# Eighteen-free reading of a nanobody interface

Target, a nuclear transport factor 2 family protein from Undibacterium: MEHAEKVALIQRYLDEYQAFHLVGMLDCLHEQVHFQYIANGSVQVSTEGKDAFRQLAEGSAGLFSARQQTITDLREEGDVMHADIAFRGTLAQATPDGLQAGTEIQLQGRSEFRFQDGCILSVSEIIG

Starting nanobody, numbered sequentially along the chain: EVQLVESGGGLVQAGGSLRLSCVASGIEYPLLYAAWYRQPPGNERDWVATIFFNKITYADSVKGRFTVSRDNAKNTLYLQMNSLEPEDTATYYCWDGFYRIWGQGTLVTVSS

Computed backbone of the complex, before any changes:
């Protein structure tokens, strides 16, 4: 894939994420997609394949009434696209420990994307 | 179908310890957003502790005595309860925040 095609695919994936269009997100992904969420250097979740990704995405989508990942910088290094991400989300429901519905969550992080067969083969979301 | 099953409840003397387990089934990822609650006899269900990814928070009444941990390989959430007091007597429930479902509960009785 050319650099411009990778950029377009990442942006399409994030547009579908923000729109809560799970099928559209999955259409950007390779059947064998690998997903990781890494916090403070520790892998918190790792999934293999579209079915596991779909279940995780369904569960986590319910946390928010609105969500957005904005690319603030994007670089290609080798076979990896590195994106700096500004996350903004609005909680859909109160949490057990006292955050209320409507609370806005803001996080800075980065994502790493790899590609195969015109699809996103891996996504690593990295916070901290 | 996502299900949560608690176990490990029982009778324990004051000052003792128990470890509760919550096993999740029908989920292909860890219990990333979950909580422990308890319902003392004749009272409302009270929040005990929450785990959100790598972040754990506790109610003031259990802080320093109770510890939450997670075993991702077994898809199991634990509540280690130390220095138990009669006031800790309750049915303990596991809750999943992604699907907002409850387990059936496990009874803990702390005798003086």
């Amino acid at each position: 894939m050319e650099h411009a095609e990778k950029v377009a695919l990442i942006q399409r994936y994030l547009d579908e994420y923000q729109a809560f269009h799970l099928v559209g997100m999955l259409d950007c992904l390779h059947e064998q997609v690998h997903f990781q969420y890494i916090a403070n250097g520790s892998v918190q979740v790792s999934t293999e394949g579209k079915d596991a990704f779909r279940q995780l995405a369904e569960g986590s989508a319910g946390l928010f009434s609105a969500r957005q990942q904005t690319i603030t910088d994007l670089r290609e290094e080798g076979d990896v696209m590195h994106a700096d991400i500004a996350f903004r989300g609005t909680l859909a429901q109160a949490t057990p420990d006292g955050l209320q519905a409507g609370t806005e969550i803001q996080l800075q992080g980065r994502s790493e994307f790899r590609f195969q067969d015109g699809c996103i083969l891996s996504v690593s979301e990295i916070i901290g | 179908e996502v299900q949560l099953v608690e176990s490990g409840g029982g009778l324990v003397q004051a000052g003792g310890s128990l470890r509760l387990s919550c096993v999740a089934s029908g989920i292909e990822y860890p219990l990333l957003y979950a909580a422990w609650y308890r319902q003392p006899p004749g009272n409302e269900r009270d929040w005990v502790a929450t785990i959100f990814f790598n972040k754990i928070t506790y109610a003031d009444s259990v802080k320093g005595r109770f510890t939450v941990s997670r075993d991702n390989a077994k898809n199991t959430l634990y509540l280690q309860m130390n220095s138990l007091e009669p006031e800790d007597t309750a049915t303990y429930y596991c809750w999943d925040g992604f699907y907002r479902i409850w387990g059936q509960g496990t009874l803990v009785t702390v005798s003086s």

All structures and outcomes here are computed predictions of interface quality, and none has been tested by experiment.

## Trial 1

Q: With the starting nanobody as the reference, what happens after Leu31→Pro in CDR1 and Tyr99→Trp and Arg100→Asp in CDR3?

A: Predicted affinity increases, and this design becomes the reference. Tyr99 only grazes the target's Gln55, whereas the larger Trp99 rests against its helix at Glu58 and Gly59. Asp100 gives up the arginine's contact with target Gln93, and position 31 has no lasting contact in either form. Elsewhere, the binder's Gly26 backbone gains a hydrogen bond to target Gln55. Glycine leaves room for a broad ring, so Trp99 is a plausible contributor, but the substitutions cannot be separated.

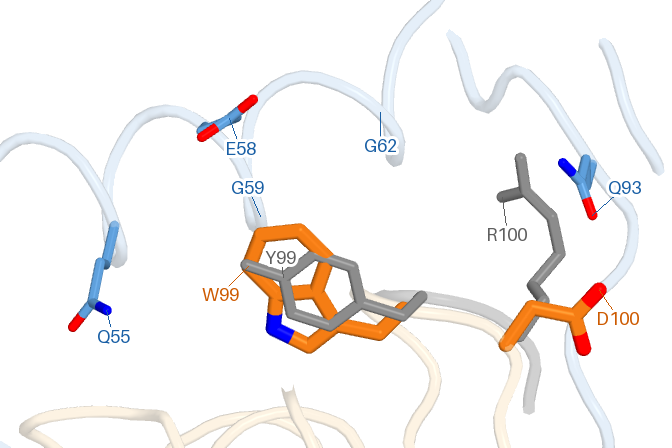
Tyr99→Trp and Arg100→Asp, with old side chains gray, new ones orange and target residues, including Glu58, Gly59 and Gln93, blue. Here and below, any dashes link polar atoms that lie close in one sampled model; the text counts only contacts that most of the models share.

## Trial 2

Q: How does the design respond to one substitution in each CDR: Leu32→Arg, Phe53→Tyr and Gly97→Pro?

A: It ranks far worse, and no reliable complex is predicted. In the reference, Leu32 lies against the target's Val45 and Phe53 against its Tyr37, both on strands. A charge beside valine could be costly, as could proline's restriction of the CDR3 backbone, but no new contacts are available to check either idea.

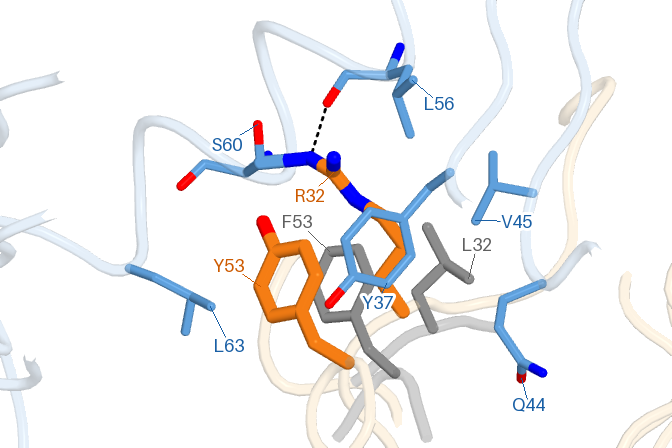
Leu32→Arg and Phe53→Tyr near target Tyr37, Val45 and Leu63.

## Trial 3

Q: What about Pro30→Asp and Leu32→Phe in CDR1, with Phe53→Ile in CDR2?

A: Predicted affinity is much lower, and the binder's placement becomes uncertain. Both Pro30 and Leu32 touch target Val45 in the reference. The variant brings a carboxylate and a rigid ring toward that nonpolar side chain while removing the ring beside target Tyr37. Any of these might spoil the fit.

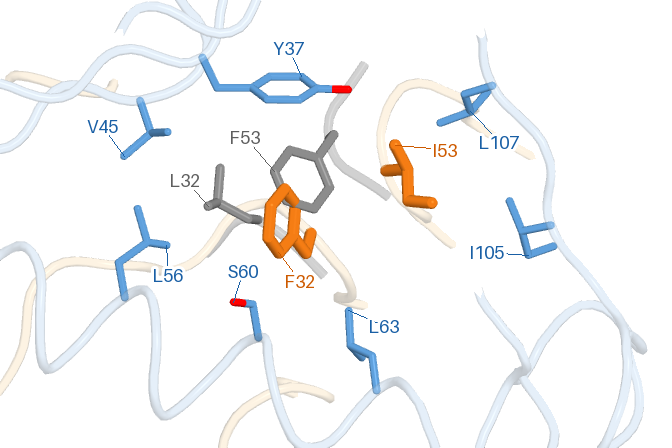
Leu32→Phe and Phe53→Ile, overlaid on the reference pose, with target Tyr37, Val45 and Leu56.

## Trial 4

Q: Where does the design rank with Tyr29→Leu and Leu32→Phe in CDR1 and Thr57→Leu in CDR2?

A: Far worse, with no dependable binding pose. The reference's Tyr29 spans the target's strand residue Val45 and helix residues Gln55 and Leu56, a reach that leucine may lack. Leucine at 57 also has no hydroxyl to offer target Asp97, to which Thr57 is hydrogen-bonded.

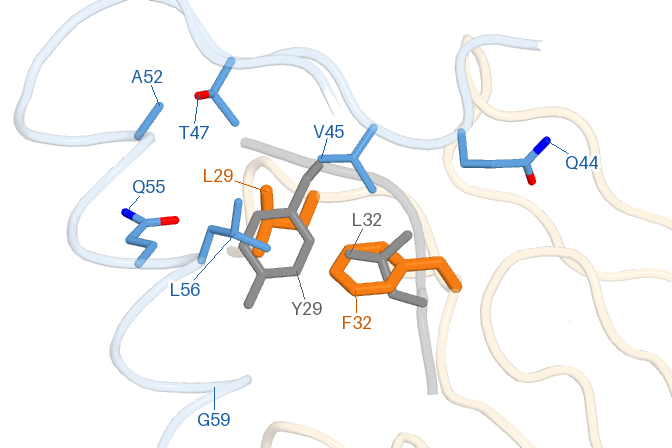
Leu32→Phe and Tyr29→Leu beside target Val45, Gln55 and Leu56.

## Trial 5

Q: What follows from Ile27→Phe and Leu32→Phe in CDR1, together with Thr57→His?

A: The modelled interaction gets much weaker, and its geometry is unresolved. Ile27 only brushes target Gln55, so there is little contact to lose there. Every variant carrying Phe32 has fared badly, which suggests crowding near target Val45, although other substitutions accompany it each time.

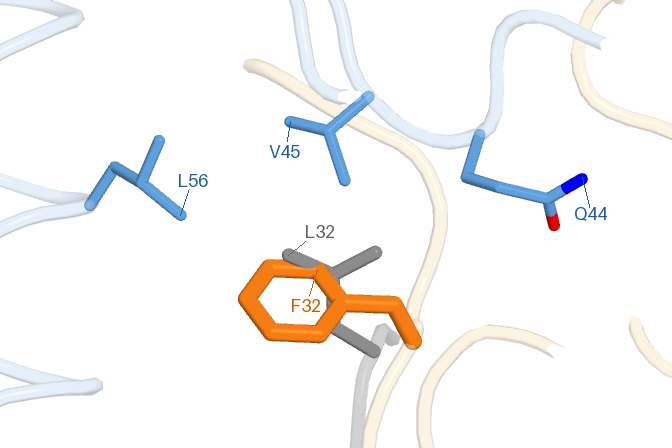
Leu32→Phe with target Gln44, Val45 and Leu56.

## Trial 6

Q: What is the effect of replacing three aromatic rings through Tyr29→Ile, Tyr33→Asp and Phe53→Ile?

A: Predicted affinity decreases. Ile29 keeps target Leu56 but loses Val45 and Gln55. Asp33, also in CDR1, keeps target Leu63 but loses Pro96, and Ile53 only skims target Tyr37. The backbone hydrogen bonds from binder Gly26 and Glu28 to target Gln55 disappear too. The smaller side chains seem unable to cover the surface that the rings span.

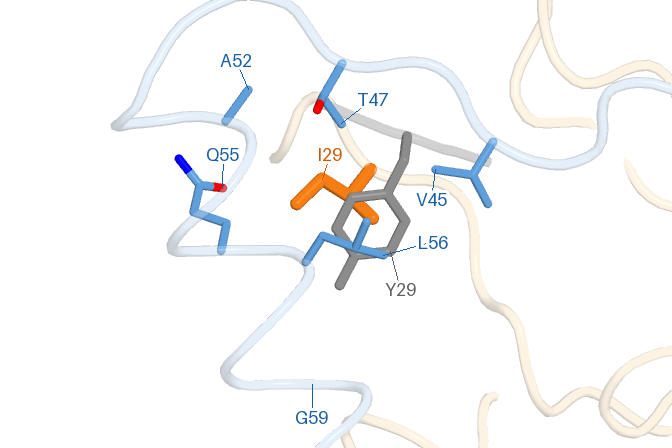
Tyr29→Ile among target Val45, Gln55 and Leu56.

## Trial 7

Q: How do Tyr29→Val, Phe52→Tyr and Gly97→Tyr fare together?

A: The variant ranks far worse and cannot be placed with confidence. In the reference, Phe52 of CDR2 leans on target Leu63, and Gly97 lightly touches the same residue. An added hydroxyl and a whole new ring may crowd that nonpolar spot, while valine at 29 offers much less surface than tyrosine.

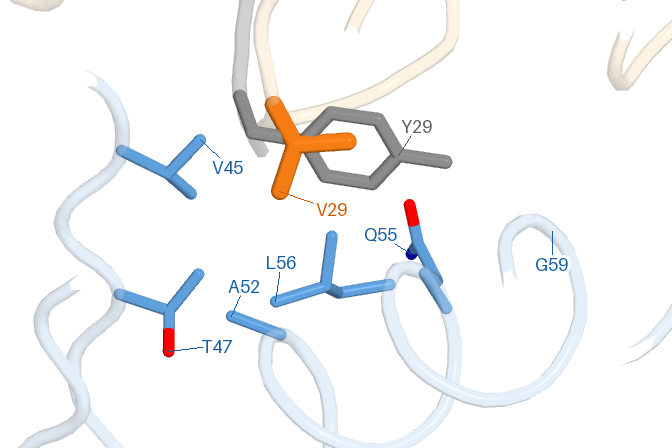
Tyr29→Val with target Val45, Gln55 and Leu56.

## Trial 8

Q: What does Ile27→Ala do on its own?

A: Predicted affinity is essentially unchanged, and the reference is kept. Alanine grazes target Gln55 just as isoleucine does, and the neighbouring binder residue Glu28 gains some packing against that glutamine. The bulk of Ile27 appears to add little.

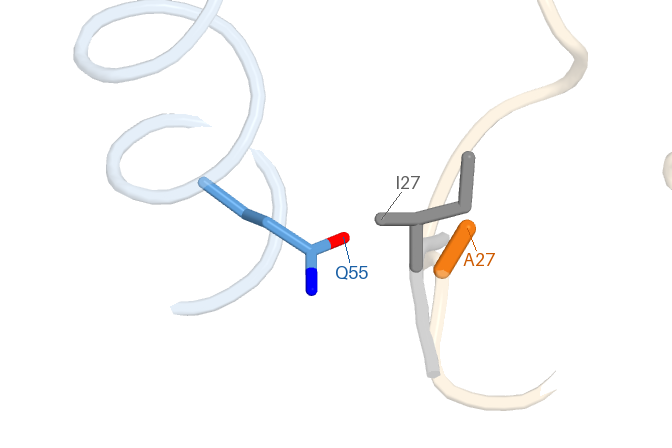
Ile27→Ala beside target Gln55.

## Trial 9

Q: And the single substitution Phe53→Lys?

A: Predicted affinity decreases sharply. Lys53 still lies against target Tyr37, so the contacts alone do not explain the drop. A flexible, charged chain is probably a poor replacement for a flat, nonpolar ring next to tyrosine. Touching the same residue need not mean interacting equally well.

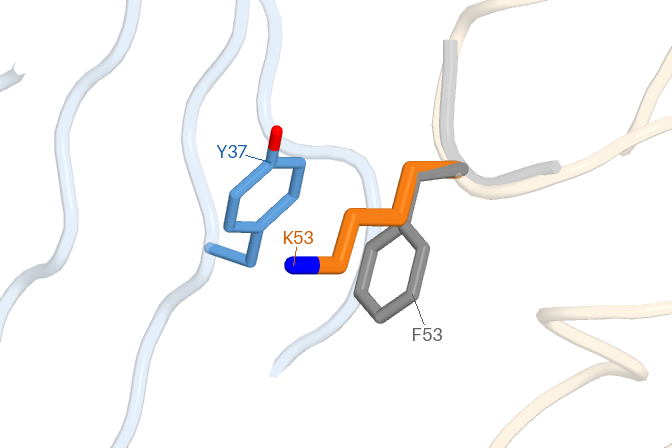
Phe53→Lys next to target Tyr37.

## Trial 10

Q: What happens one position earlier in CDR2, with Phe52→Pro?

A: This design ranks far worse. Phe52's contact with target Leu63 is gone, and proline finds no steady partner. Binder Phe53 shifts from target Tyr37 to Leu63 and Phe64, while binder Tyr33 and Trp47 both lose target Pro96. Such widespread changes suggest that proline alters the loop or its seating, in addition to removing a ring.

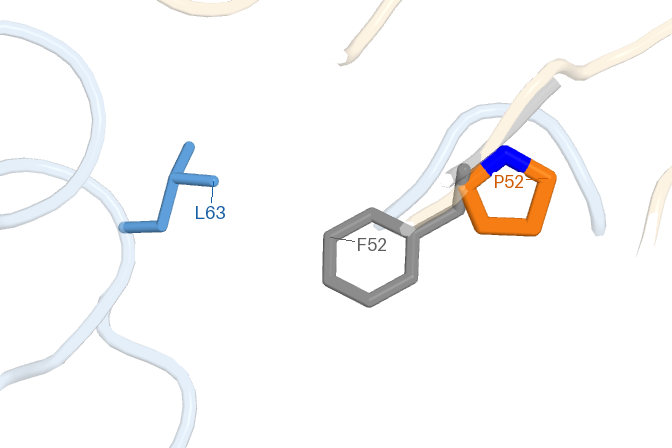
Phe52→Pro next to target Leu63.

## Trial 11

Q: How does Glu28→Ile in CDR1 combine with Phe98→Gly and Trp99→Asn in CDR3?

A: The modelled interaction is much weaker. Ile28 still meets target Ala52, but the backbone hydrogen bond to Gln55 is lost. Phe98 covers the target helix at Gly59, Ser60 and Leu63, which Gly98 hardly reaches, and Asn99 keeps none of the tryptophan's contacts. Uncovering this helix is a likely cost, though the change at 28 may share the blame.

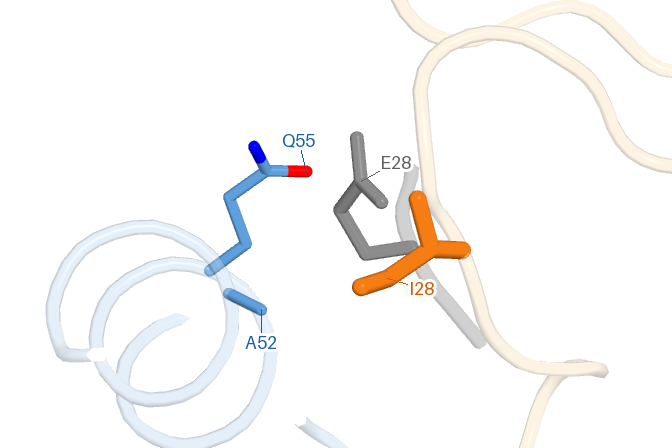
Glu28→Ile with target Ala52 and Gln55.

## Trial 12

Q: What comes of Tyr29→Gln, Pro30→Arg and Phe98→Arg?

A: Predicted affinity is far lower, and no trustworthy pose emerges. Between them, the original residues cover target Val45, Leu56 and Leu63. Their replacements are polar or charged, and would presumably have to shed water to lie against side chains that offer no hydrogen bonds in return.

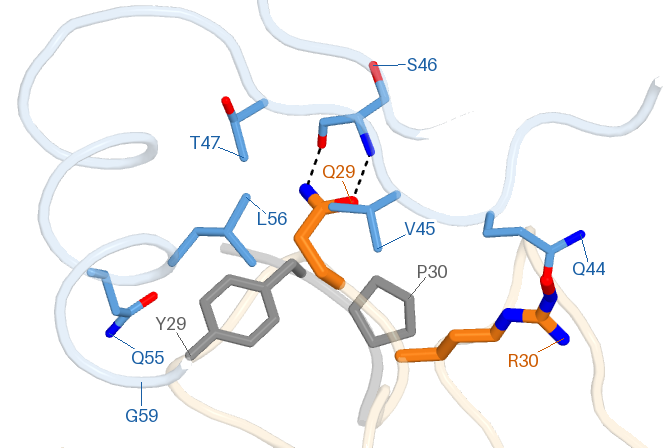
Tyr29→Gln and Pro30→Arg near target Gln44, Val45 and Leu56.

## Trial 13

Q: How does a design with Phe53→Ile, Thr57→His and Gly97→Val compare with the reference?

A: It ranks far worse, without a credible docked arrangement. The substitutions remove the ring beside target Tyr37, replace a hydrogen-bond partner of target Asp97 and add bulk near target Leu63. Proline, tyrosine and valine at 97 all appear in poorly ranked designs, so glycine's small size or flexibility may matter, but none is tested alone.

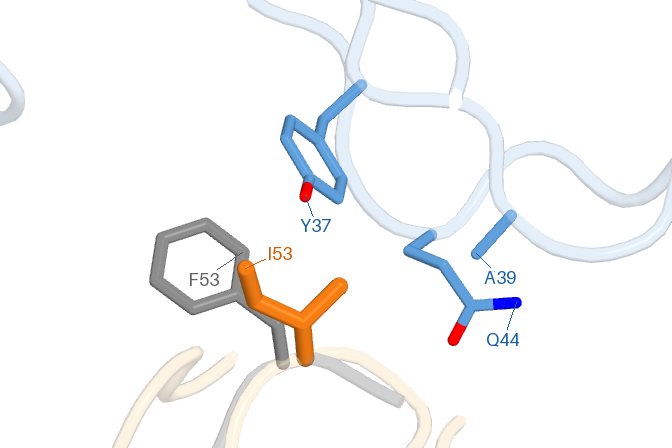
Phe53→Ile with target Tyr37, Ala39 and Gln44.

## Trial 14

Q: What does Leu32→Trp do by itself?

A: Predicted affinity decreases steeply, and the binder no longer has a well-defined position. Here the effect belongs to position 32 alone. Leucine's place against target Val45 appears too tight for a large side chain, a reading that also fits the earlier variants carrying phenylalanine and arginine.

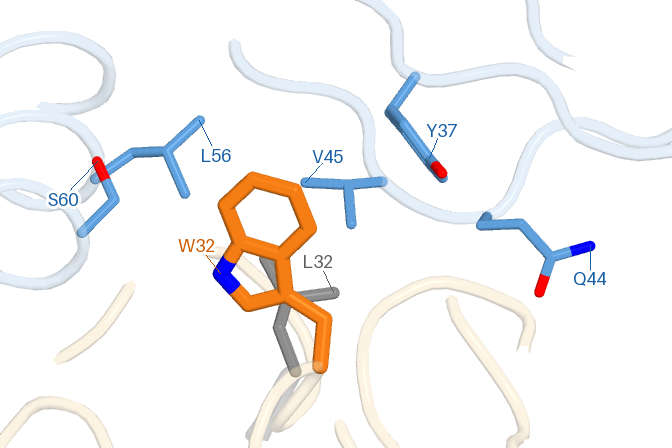
Leu32→Trp among target Tyr37, Gln44, Val45 and Leu56.

## Trial 15

Q: What is the result of Tyr29→Asn, Tyr33→Val and Phe52→Leu?

A: The modelled interaction gets far weaker. Asn29 keeps target Val45 and forms a hydrogen bond to the Ser46 backbone, but lets go of Gln55 and Leu56. Val33 retains target Leu63 without Pro96, and Leu52 loses Leu63. New contacts, such as binder Phe53 against target Phe64, apparently do not compensate for the lost aromatic packing.

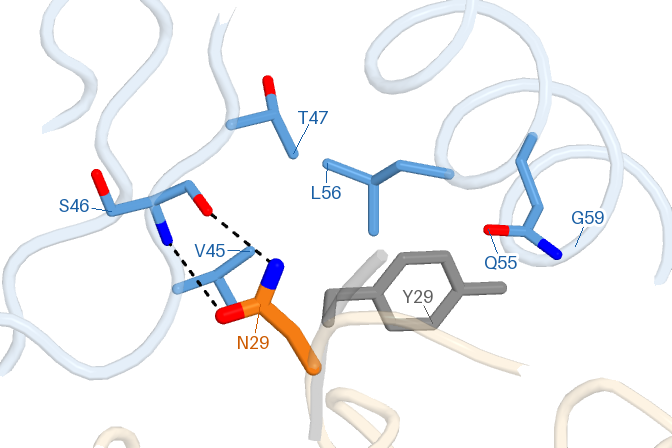
Tyr29→Asn beside target Val45, Ser46, Gln55 and Leu56.

## Trial 16

Q: How does the design respond to Asn54→Gly in CDR2?

A: Predicted affinity is higher, making this the new reference. Asn54 sits against target Ala39 and Gln44, whereas glycine only brushes Gln44, and binder Asn72 loses its hydrogen bond to that residue's backbone. However, the binder's rings gain target partners: Phe52 reaches Ile105, Phe53 reaches Leu63 and Phe98 reaches Leu56. A smaller, more flexible residue may let them settle more closely.

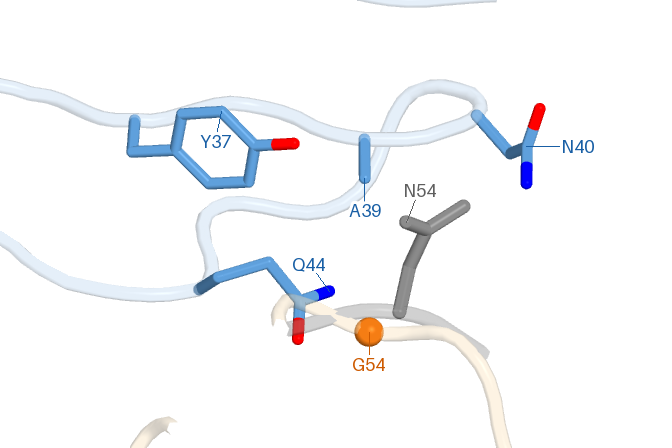
Asn54→Gly near target Tyr37, Ala39, Asn40 and Gln44.

## Trial 17

Q: What follows from Gly26→His and Tyr33→Gly in CDR1, along with Phe52→Leu?

A: The design ranks far worse, and its predicted pose is unreliable. Tyr33 bridges target Leu63 and Pro96, while Phe52 meets target Leu63 and Ile105, so removing both rings probably leaves this nonpolar patch poorly covered. Histidine might also disturb the backbone shape that lets Gly26 bond to target Gln55.

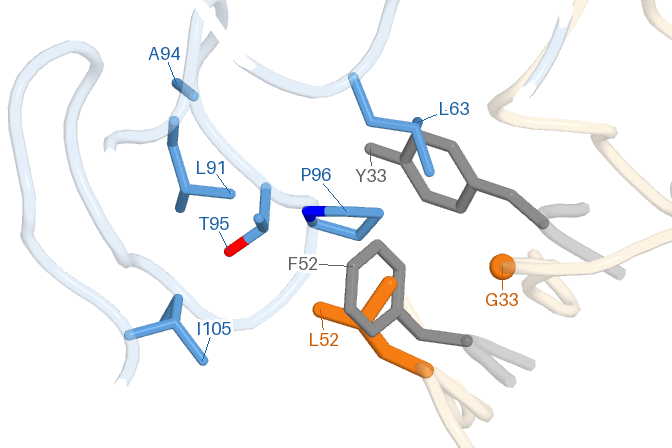
Tyr33→Gly and Phe52→Leu with target Leu63, Pro96 and Ile105.

## Trial 18

Q: What do Glu28→Lys, Pro30→Gly and Ala34→Val, all in CDR1, do together?

A: The modelled interaction gets stronger, and all three enter the reference. Lys28 keeps the contact with target Ala52 and the backbone hydrogen bond to Gln55, and adds a salt bridge to Asp51, whose charge would repel glutamate. Gly30 gives up a faint contact with target Gln44, and position 34 has no steady contact before or after. Binder Asn72 regains its bond to the target's Gln44 backbone, while some packing against target Pro96 and Ile105 is lost. The salt bridge is an appealing explanation, but its contribution is not isolated.

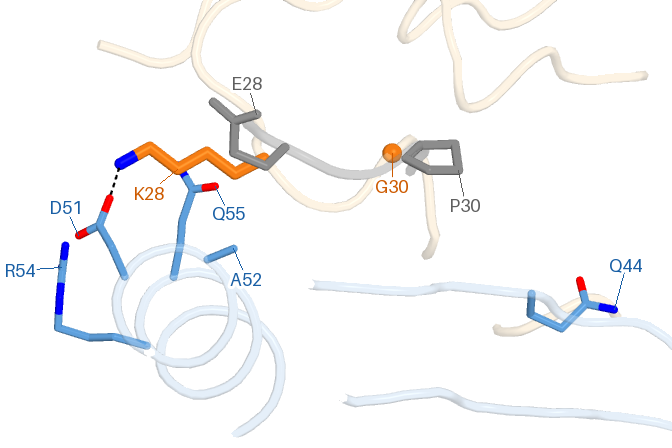
Glu28→Lys and Pro30→Gly near target Gln44, Asp51, Ala52 and Gln55.

## What the predictions favor

The best design overall comes from trial 18: EVQLVESGGGLVQAGGSLRLSCVASGIKYGPLYVAWYRQPPGNERDWVATIFFGKITYADSVKGRFTVSRDNAKNTLYLQMNSLEPEDTATYYCWDGFWDIWGQGTLVTVSS

It ranks far better than the start and has a confidently predicted interface. It carries Glu28→Lys, Pro30→Gly, Leu31→Pro, Ala34→Val, Asn54→Gly, Tyr99→Trp and Arg100→Asp.

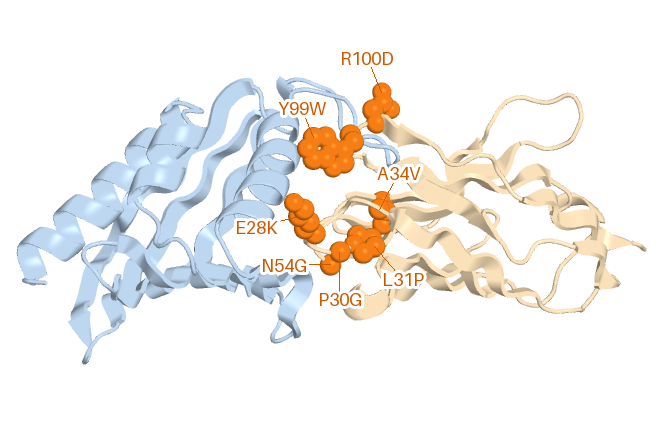
The final complex, with the target pale blue, the binder pale orange and side chains that differ from the start as orange spheres.

The predictions favor aromatic rings over the target's helix and the nonpolar surface beside it. Binder Tyr29 spans target Val45, Gln55 and Leu56. Binder Tyr33, Phe52, Phe53 and Phe98 surround target Leu63, with Phe53 also meeting target Tyr37. Trp99 covers target Glu58 and Gly59, while binder Tyr33, Trp47 and Trp95 gather at the target's loop residue Pro96. Among these rings, the models prefer a moderately sized leucine at 32 and glycine at 54.

The favored polar contacts are backbone hydrogen bonds from binder positions 26 and 28 to target Gln55, a positive side chain at 28 facing target Asp51, and hydrogen bonds from the framework's Arg70 and Asn72 to target Gln44.

The clearest things to avoid are tryptophan at 32, proline at 52 and lysine at 53, each of which sharply lowers predicted affinity on its own. Combined substitutions also argue, less directly, against enlarging Gly97 or trading the rings at 29, 33, 98 and 99 for small or charged side chains.